Engineer: A lysine on an exposed loop, the one that normally carries a lipoyl group, marks this site on the bacterial glycine cleavage system H protein. The binder is a helical miniprotein of 80 residues.

The target sequence is: MSMYFTKEHEWVKIDGNQATVGISAHAAHELGDITFVELPQVGKTVKQFDTLAGIESVKAASDIYAPVSGKVVAVNNKLEDAPELVNESAEEDGWICRLEVANAGDVSALMDAAAYAEYLKGLE

The starting binder is: SRLESLIRQLLAVVEENKEVMTAFRAAIAGASGEEQARLEAEKRRVPAEFRDRYRSLFQQARALAPPDEVDENFQRLKAQ

In silico complex, binder last:
Amino acid sequence: MSMYFTKEHEWVKIDGNQATVGISAHAAHELGDITFVELPQVGKTVKQFDTLAGIESVKAASDIYAPVSGKVVAVNNKLEDAPELVNESAEEDGWICRLEVANAGDVSALMDAAAYAEYLKGLE
Amino acid sequence: SRLESLIRQLLAVVEENKEVMTAFRAAIAGASGEEQARLEAEKRRVPAEFRDRYRSLFQQARALAPPDEVDENFQRLKAQ
């Protein structure tokens, strides 16, 4: 299982042709208390960096962009009534959706954890 | 104050959404066949209704105060 990050602070965990997607702990902290998550419909097809989902907090509304191209095969229904799970466990239980990966080469545009940590340092 | 009144309404919308969605998930888990499908269809409309209410109130609050102040008031009033 491999984990990658976008410059917009999404993470993706890839296992075979399945990708699990969420926002980084950094993004969850910067947003503050998350009040609503707009989950995608199962069956939706997205290209890399298309708008995949929405997230709203007490400070801002933001889009979640697809880290890789694929088709939505599952969503985290717990977020419908417990969006704070994203704040509590952004990179584990706070996952947003799962994709069936359309293009394995898409990961070449993403950062691994070490590169993302360096990227965050540059934002400080 | 007007900001505090708006923030109390935001808190109420967030709490009401959580209660409604929890109730739908429980009802769907206990249902089958046509009843389950009907409940799923009803639930699909709920998120947009709550989001519209939230966004309207949030927009009004942000017209009165910057993001950090809105967040500070939300945290303070939520703790009550």

Analyst: Every structure and every effect on binding discussed here is computed, not measured. Each variant is built on the best design so far, the reference, and compared with it.

Engineer: What does Arg62→His do in the binder's second helix?

Analyst: It is predicted to boost binding greatly and becomes the reference. Arginine only grazes target Lys59, whereas histidine rests against it and hydrogen-bonds to the backbone of target Val58. A compact polar ring probably suits this loop better than a long, positive side chain beside a lysine.

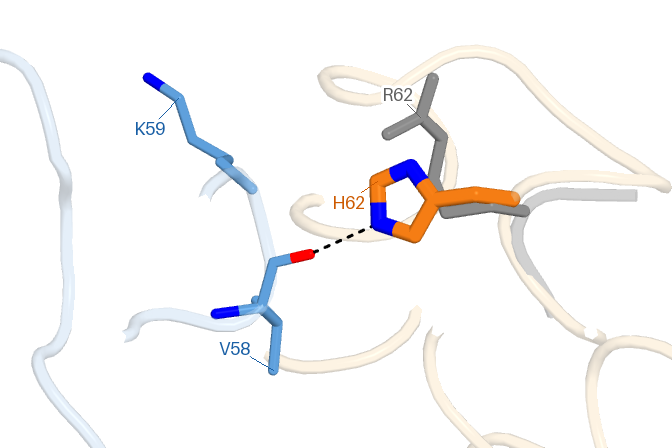
Arg62→His beside target Val58 and Lys59, with the old side chain gray, the new one orange and target residues blue. Throughout, dashed lines are the polar contacts of just the one model drawn; the discussion ignores those that don't recur across predictions.

Engineer: And Asp71→Gln, in the third helix?

Analyst: Predicted binding gets another large boost, so this is carried forward. Aspartate lies against target Val58 and Lys59. Glutamine keeps those contacts, reaches target Gly32 and Asp33, and hydrogen-bonds to both the backbone and side chain of Asp33. Its longer, neutral amide can donate hydrogen bonds where a carboxylate cannot, which likely explains the gain.

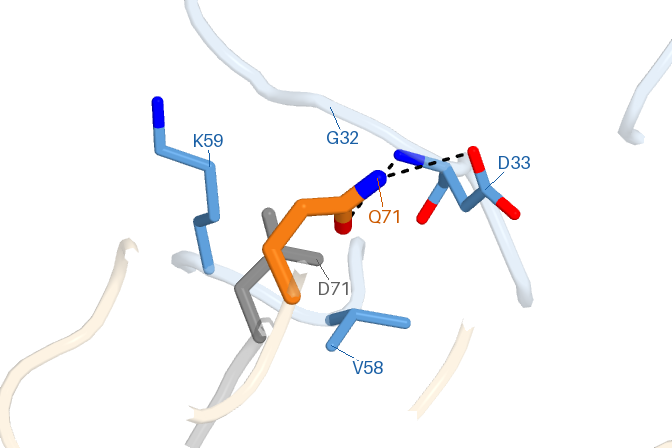
Asp71→Gln with target Gly32, Asp33, Val58 and Lys59.

Engineer: How does His62→Ile compare?

Analyst: It is predicted to diminish binding sharply, and histidine stays. Isoleucine makes no lasting target contact, giving up both the bond to the Val58 backbone and the contact with Lys59. Hydrophobic bulk apparently cannot replace a polar group that reaches the target loop.

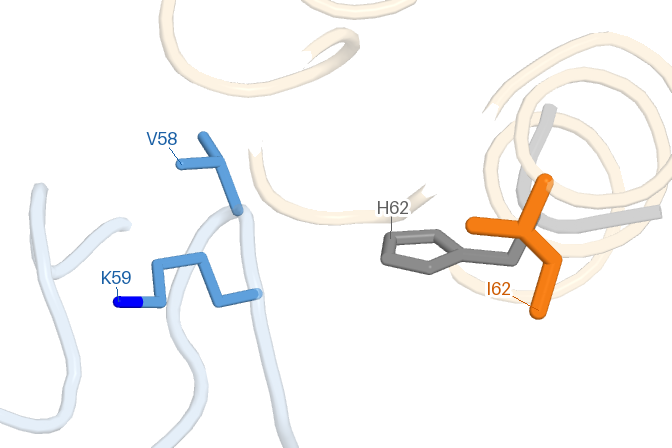
His62→Ile with target Val58 and Lys59.

Engineer: What about His62→Tyr?

Analyst: Predicted binding is about level, so the reference stands. Tyrosine loses the contact with target Lys59 but still hydrogen-bonds to the backbone of target Val58, while some contacts shift along the binder's first helix. Histidine and tyrosine make that bond and arginine and isoleucine do not, suggesting that it is what counts here.

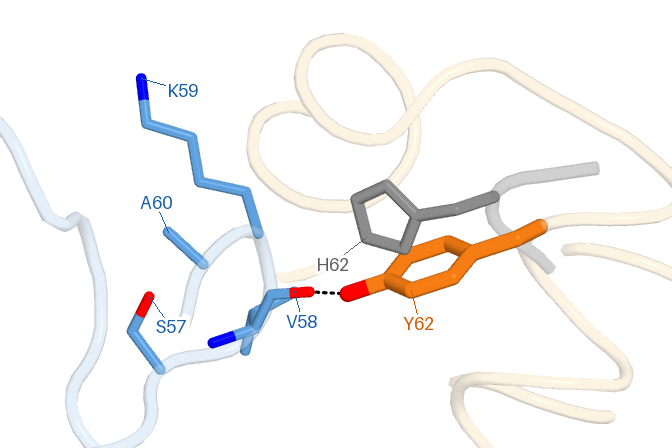
His62→Tyr with target Ser57, Val58, Lys59 and Ala60.

Engineer: And the same ring in the third helix, Gln71→Tyr?

Analyst: That is predicted to diminish binding greatly and is dropped. The ring still touches target Gly32, Asp33 and Lys59, but loses Val58 and the hydrogen bonds to Asp33. Merely covering this patch seems insufficient without well-placed polar groups.

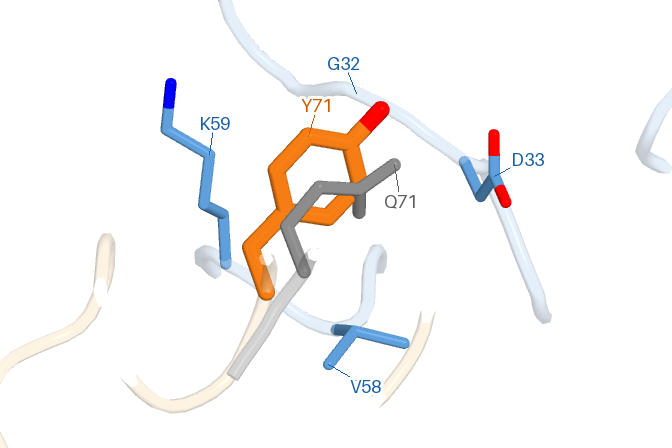
Gln71→Tyr with target Gly32, Asp33, Val58 and Lys59.

Engineer: What happens with Tyr54→Ile, in the second helix?

Analyst: Binding is predicted to diminish steeply, so the reference keeps tyrosine. It lies against target Thr35 and Phe36 and hydrogen-bonds to Thr35 and the backbone of target Ser57. The shorter, nonpolar isoleucine retains only Phe36. With the neighbouring binder side chains as they are, small contact gains elsewhere apparently fail to compensate.

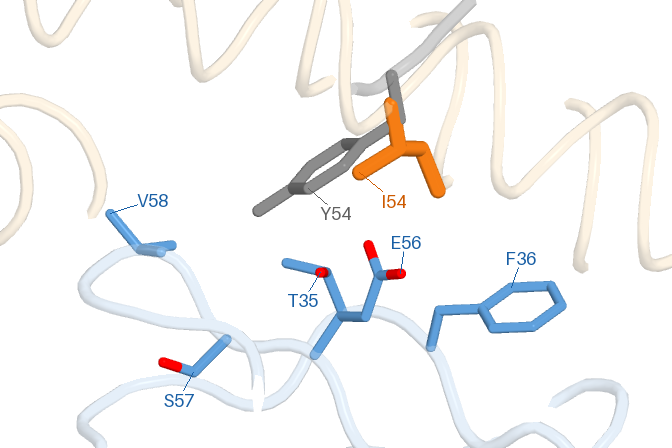
Tyr54→Ile with target Thr35, Phe36, Glu56, Ser57 and Val58.

Engineer: Take Arg44→Met in the second helix together with Phe74→Gln in the third.

Analyst: The pair is predicted to diminish binding greatly, and neither is kept. Methionine settles against target Gln41, which arginine hardly reaches. Phenylalanine touches target Asp33 and Val58, while its replacement touches only Val58, and binder Gln71 loses its hydrogen bonds to Asp33. That loss may matter, but this variant cannot divide the blame between the substitutions.

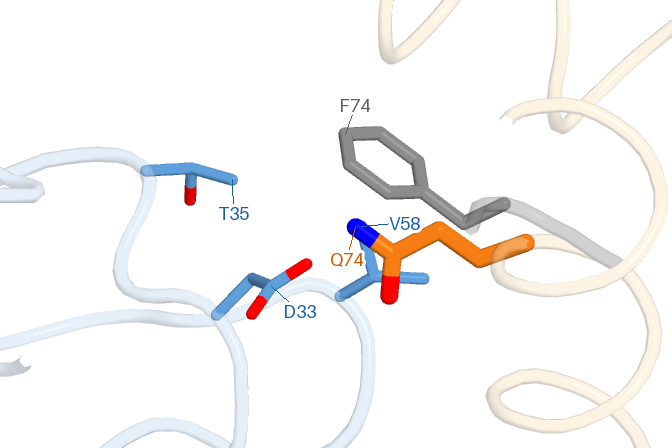
Phe74→Gln with target Asp33, Thr35 and Val58.

Engineer: In the first helix, what does Lys18→Phe do?

Analyst: It strongly diminishes predicted binding and is set aside. Lysine forms a salt bridge with target Glu84 and a hydrogen bond to the backbone of target Asp81. Phenylalanine merely leans on target Asp81 and Pro83, and binder Gln71 again loses its bonds to target Asp33. This acidic stretch probably prefers a positive partner.

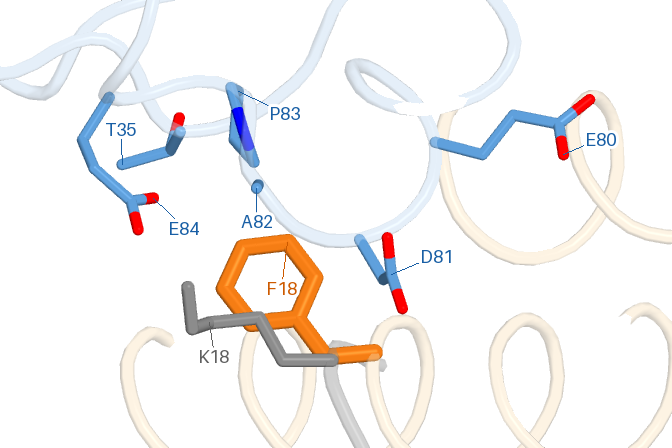
Lys18→Phe with target residues including Asp81, Pro83 and Glu84.

Engineer: And Phe58→Val, in the binder's second helix?

Analyst: Little changes in predicted binding, and the reference holds. The ring spans target Val58, Lys59 and Ala60, whereas the smaller side chain meets only target Val58. The ring's wider reach therefore looks dispensable.

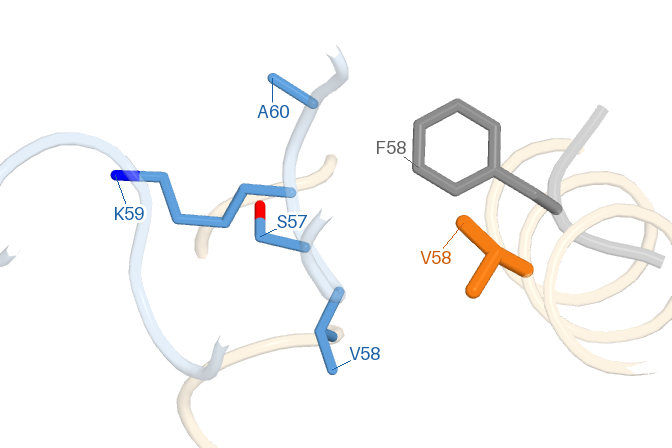
Binder Phe58→Val with target Ser57, Val58, Lys59 and Ala60.

Engineer: How does Thr22→Arg fare in the first helix?

Analyst: It is predicted to leave binding much the same, so threonine stays. A hydrogen bond to target Asp81 becomes a salt bridge and close contact with the same residue. The added attraction may be offset by the cost of ordering a long, flexible side chain.

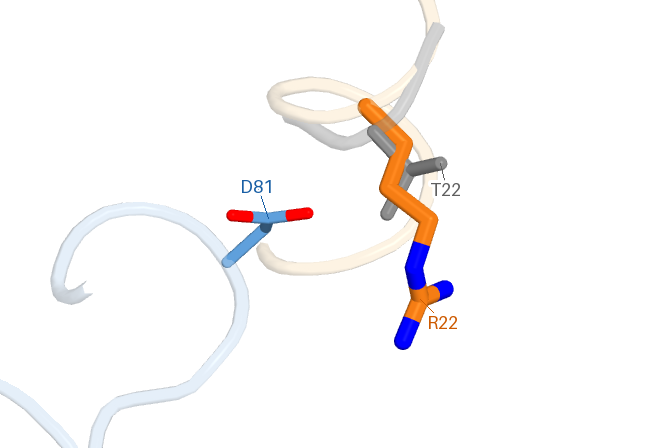
Thr22→Arg with target Asp81.

Engineer: What about Ser56→Ala in the second helix with Val70→Ile in the third?

Analyst: Predicted binding is essentially unchanged, and neither is adopted. Binder position 56 has no stable target contact either way. Isoleucine sits against target Val58, which valine only brushes, but binder Phe58 and Gln71 lose their contacts with it. The packing seems to be redistributed with no net gain.

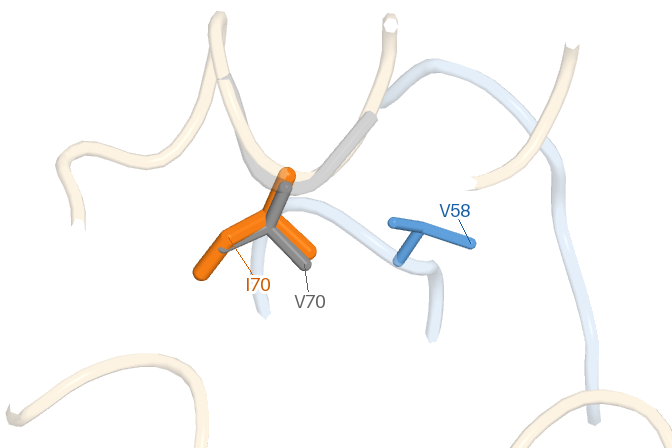
Val70→Ile with target Val58.

Engineer: And a charge reversal in the third helix, Asp68→Arg?

Analyst: It is predicted to diminish binding, so aspartate remains. Its salt bridge to target Lys59 disappears, and arginine finds no steady partner. The bridge from binder Lys78 to target Asp33 also goes. A negative charge is plausibly the better neighbour for the target's lysine.

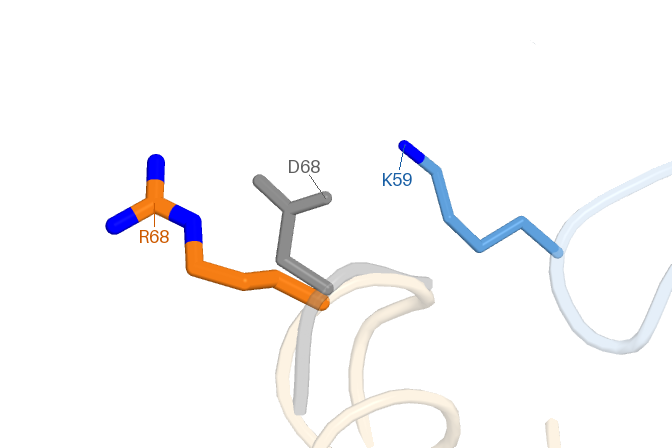
Asp68→Arg with target Lys59.

Engineer: What does Arg55→Thr do in the second helix?

Analyst: Predicted binding diminishes, and the substitution is dropped. Arginine lies against target Glu56 and forms a salt bridge with it, while threonine makes no lasting contact. Binder Gln71 also slips off target Val58. The lost bridge need not be the cause, since threonine branches close to the backbone and tends to sit poorly in helices.

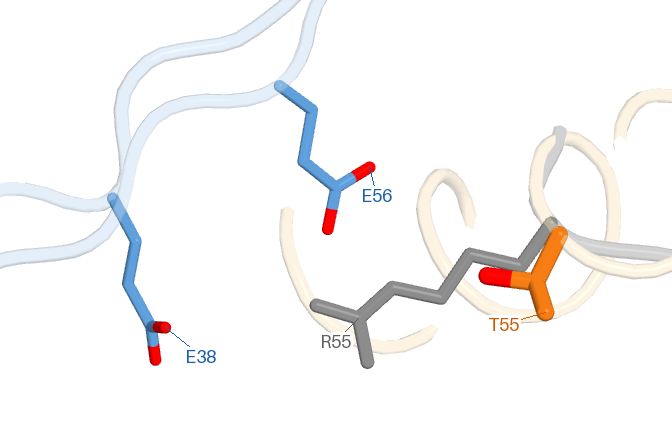
Arg55→Thr with target Glu38 and Glu56.

Engineer: And Pro47→Ser, earlier in that helix?

Analyst: It is predicted to boost binding and becomes the reference. Neither residue has a steady target contact, and a few polar contacts elsewhere are lost, so the contacts do not explain the gain. Removing a proline, which interrupts backbone hydrogen bonding, may relieve strain in the helix.

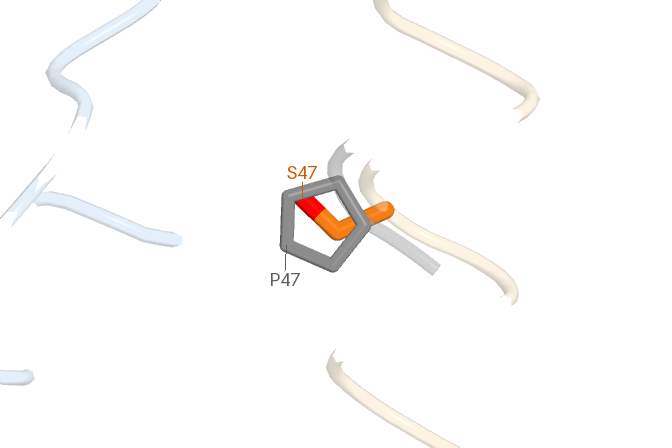
Pro47→Ser, with no target residue near enough to be drawn.

Engineer: How does Arg55→Ala compare with that reference?

Analyst: Binding is predicted to stay about the same, and arginine is retained. Alanine gives up the salt bridge to target Glu56, while binder Lys78 regains its bridge to target Asp33. The Glu56 bridge thus looks expendable here. Alanine suits helices better than threonine, which could explain their different outcomes, although the reference has also changed.

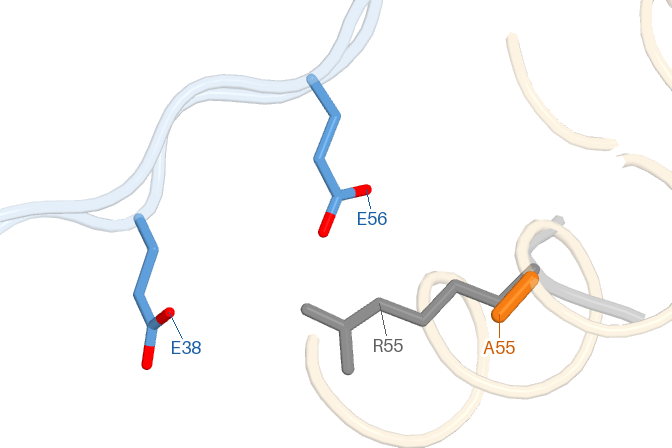
Arg55→Ala with target Glu38 and Glu56.

Engineer: What about Phe74→Gln by itself?

Analyst: Alone, it is predicted to diminish binding, so phenylalanine stays. Glutamine keeps the contact with target Val58 but loses target Asp33, and binder Gln71 once more loses its hydrogen bonds to Asp33. The ring may help by holding that neighbouring glutamine in position.

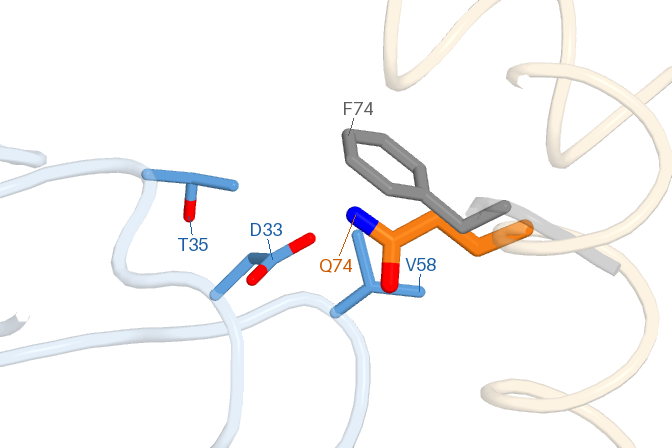
Phe74→Gln with target Asp33, Thr35 and Val58.

Engineer: And Gln71→Leu?

Analyst: That diminishes predicted binding and is not kept. Leucine still touches target Asp33, Val58 and Lys59, but misses Gly32 and cannot hydrogen-bond through its side chain. Binder Phe74 also loses contact with target Asp33. Since leucine is close to glutamine in size, the amide is probably what matters.

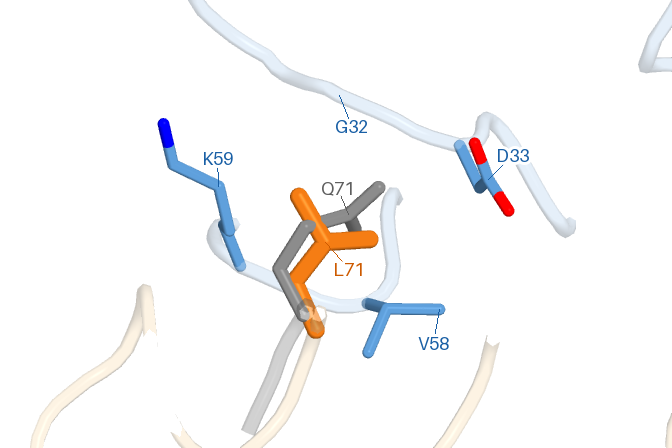
Gln71→Leu with target Gly32, Asp33, Val58 and Lys59.

Engineer: What happens with Tyr54→Ile and Phe58→Ile together, a turn apart in the second helix?

Analyst: Together they are predicted to boost binding, and both enter the reference. Binder Ile54 keeps target Phe36 but gives up tyrosine's bonds to target Thr35 and Ser57. Binder Ile58 keeps target Val58 but loses Lys59 and Ala60. Elsewhere, binder Lys18, Arg44 and Phe74 gain contacts with target Pro83, Gln41 and Thr35, respectively.

These contacts do not readily explain the result. Tyr54→Ile alone sharply diminishes predicted binding in an earlier reference, so the two isoleucines may fit better as a pair. However, binder Ser47 is now present too, and no variant isolates Phe58→Ile.

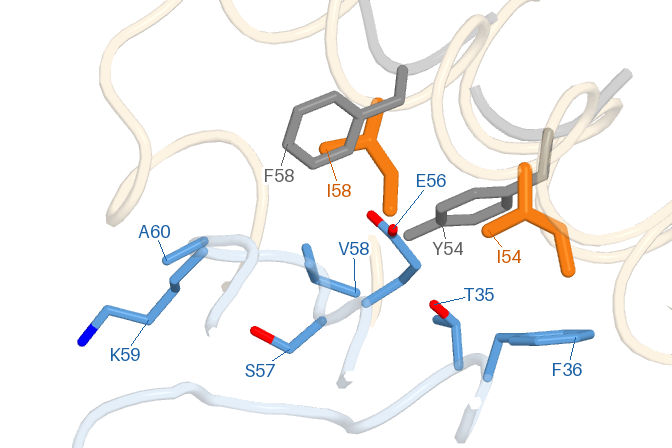
Binder Tyr54→Ile and Phe58→Ile with target residues including Thr35, Phe36, Ser57, Val58 and Lys59.

Engineer: Which design is best overall?

Analyst: That last variant, which is predicted to bind far better than the start. It carries Pro47→Ser, Tyr54→Ile, Phe58→Ile, Arg62→His and Asp71→Gln.

Its sequence is: SRLESLIRQLLAVVEENKEVMTAFRAAIAGASGEEQARLEAEKRRVSAEFRDRIRSLIQQAHALAPPDEVQENFQRLKAQ

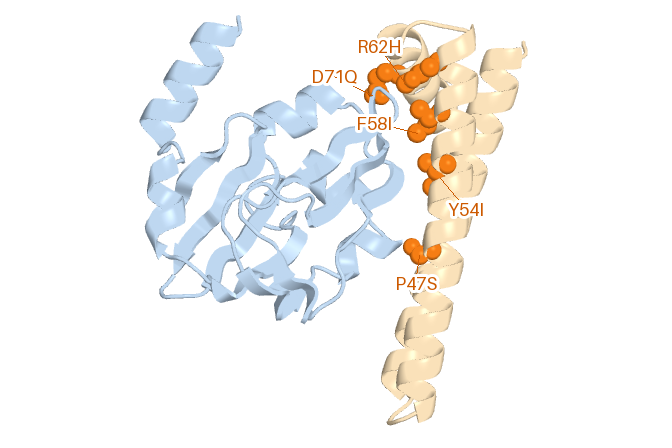
The whole final complex, with the target pale blue, the binder pale orange and side chains that differ from the start as orange spheres.

Engineer: So what does this target want from a binder?

Analyst: The predictions favor well-placed hydrogen bonds to its loops: histidine or tyrosine at binder position 62 for the backbone of target Val58, and glutamine at 71 for target Asp33, with binder Phe74 alongside. They also favor matching charges, with binder Lys18 facing target Glu84 and binder Asp68 facing target Lys59.

Binder positions 54 and 58 supply hydrophobic contact with target Phe36 and Val58. Paired isoleucines do best there, with serine in place of proline at 47, but these positions should be judged together. Binder positions 22, 56 and 70 tolerate the substitutions tried, and 55 tolerates alanine.

On the binder, the predictions argue against isoleucine at 62, aspartate, tyrosine or leucine at 71, glutamine at 74, phenylalanine at 18, arginine at 68, threonine at 55, and isoleucine at 54 without the accompanying changes in its helix.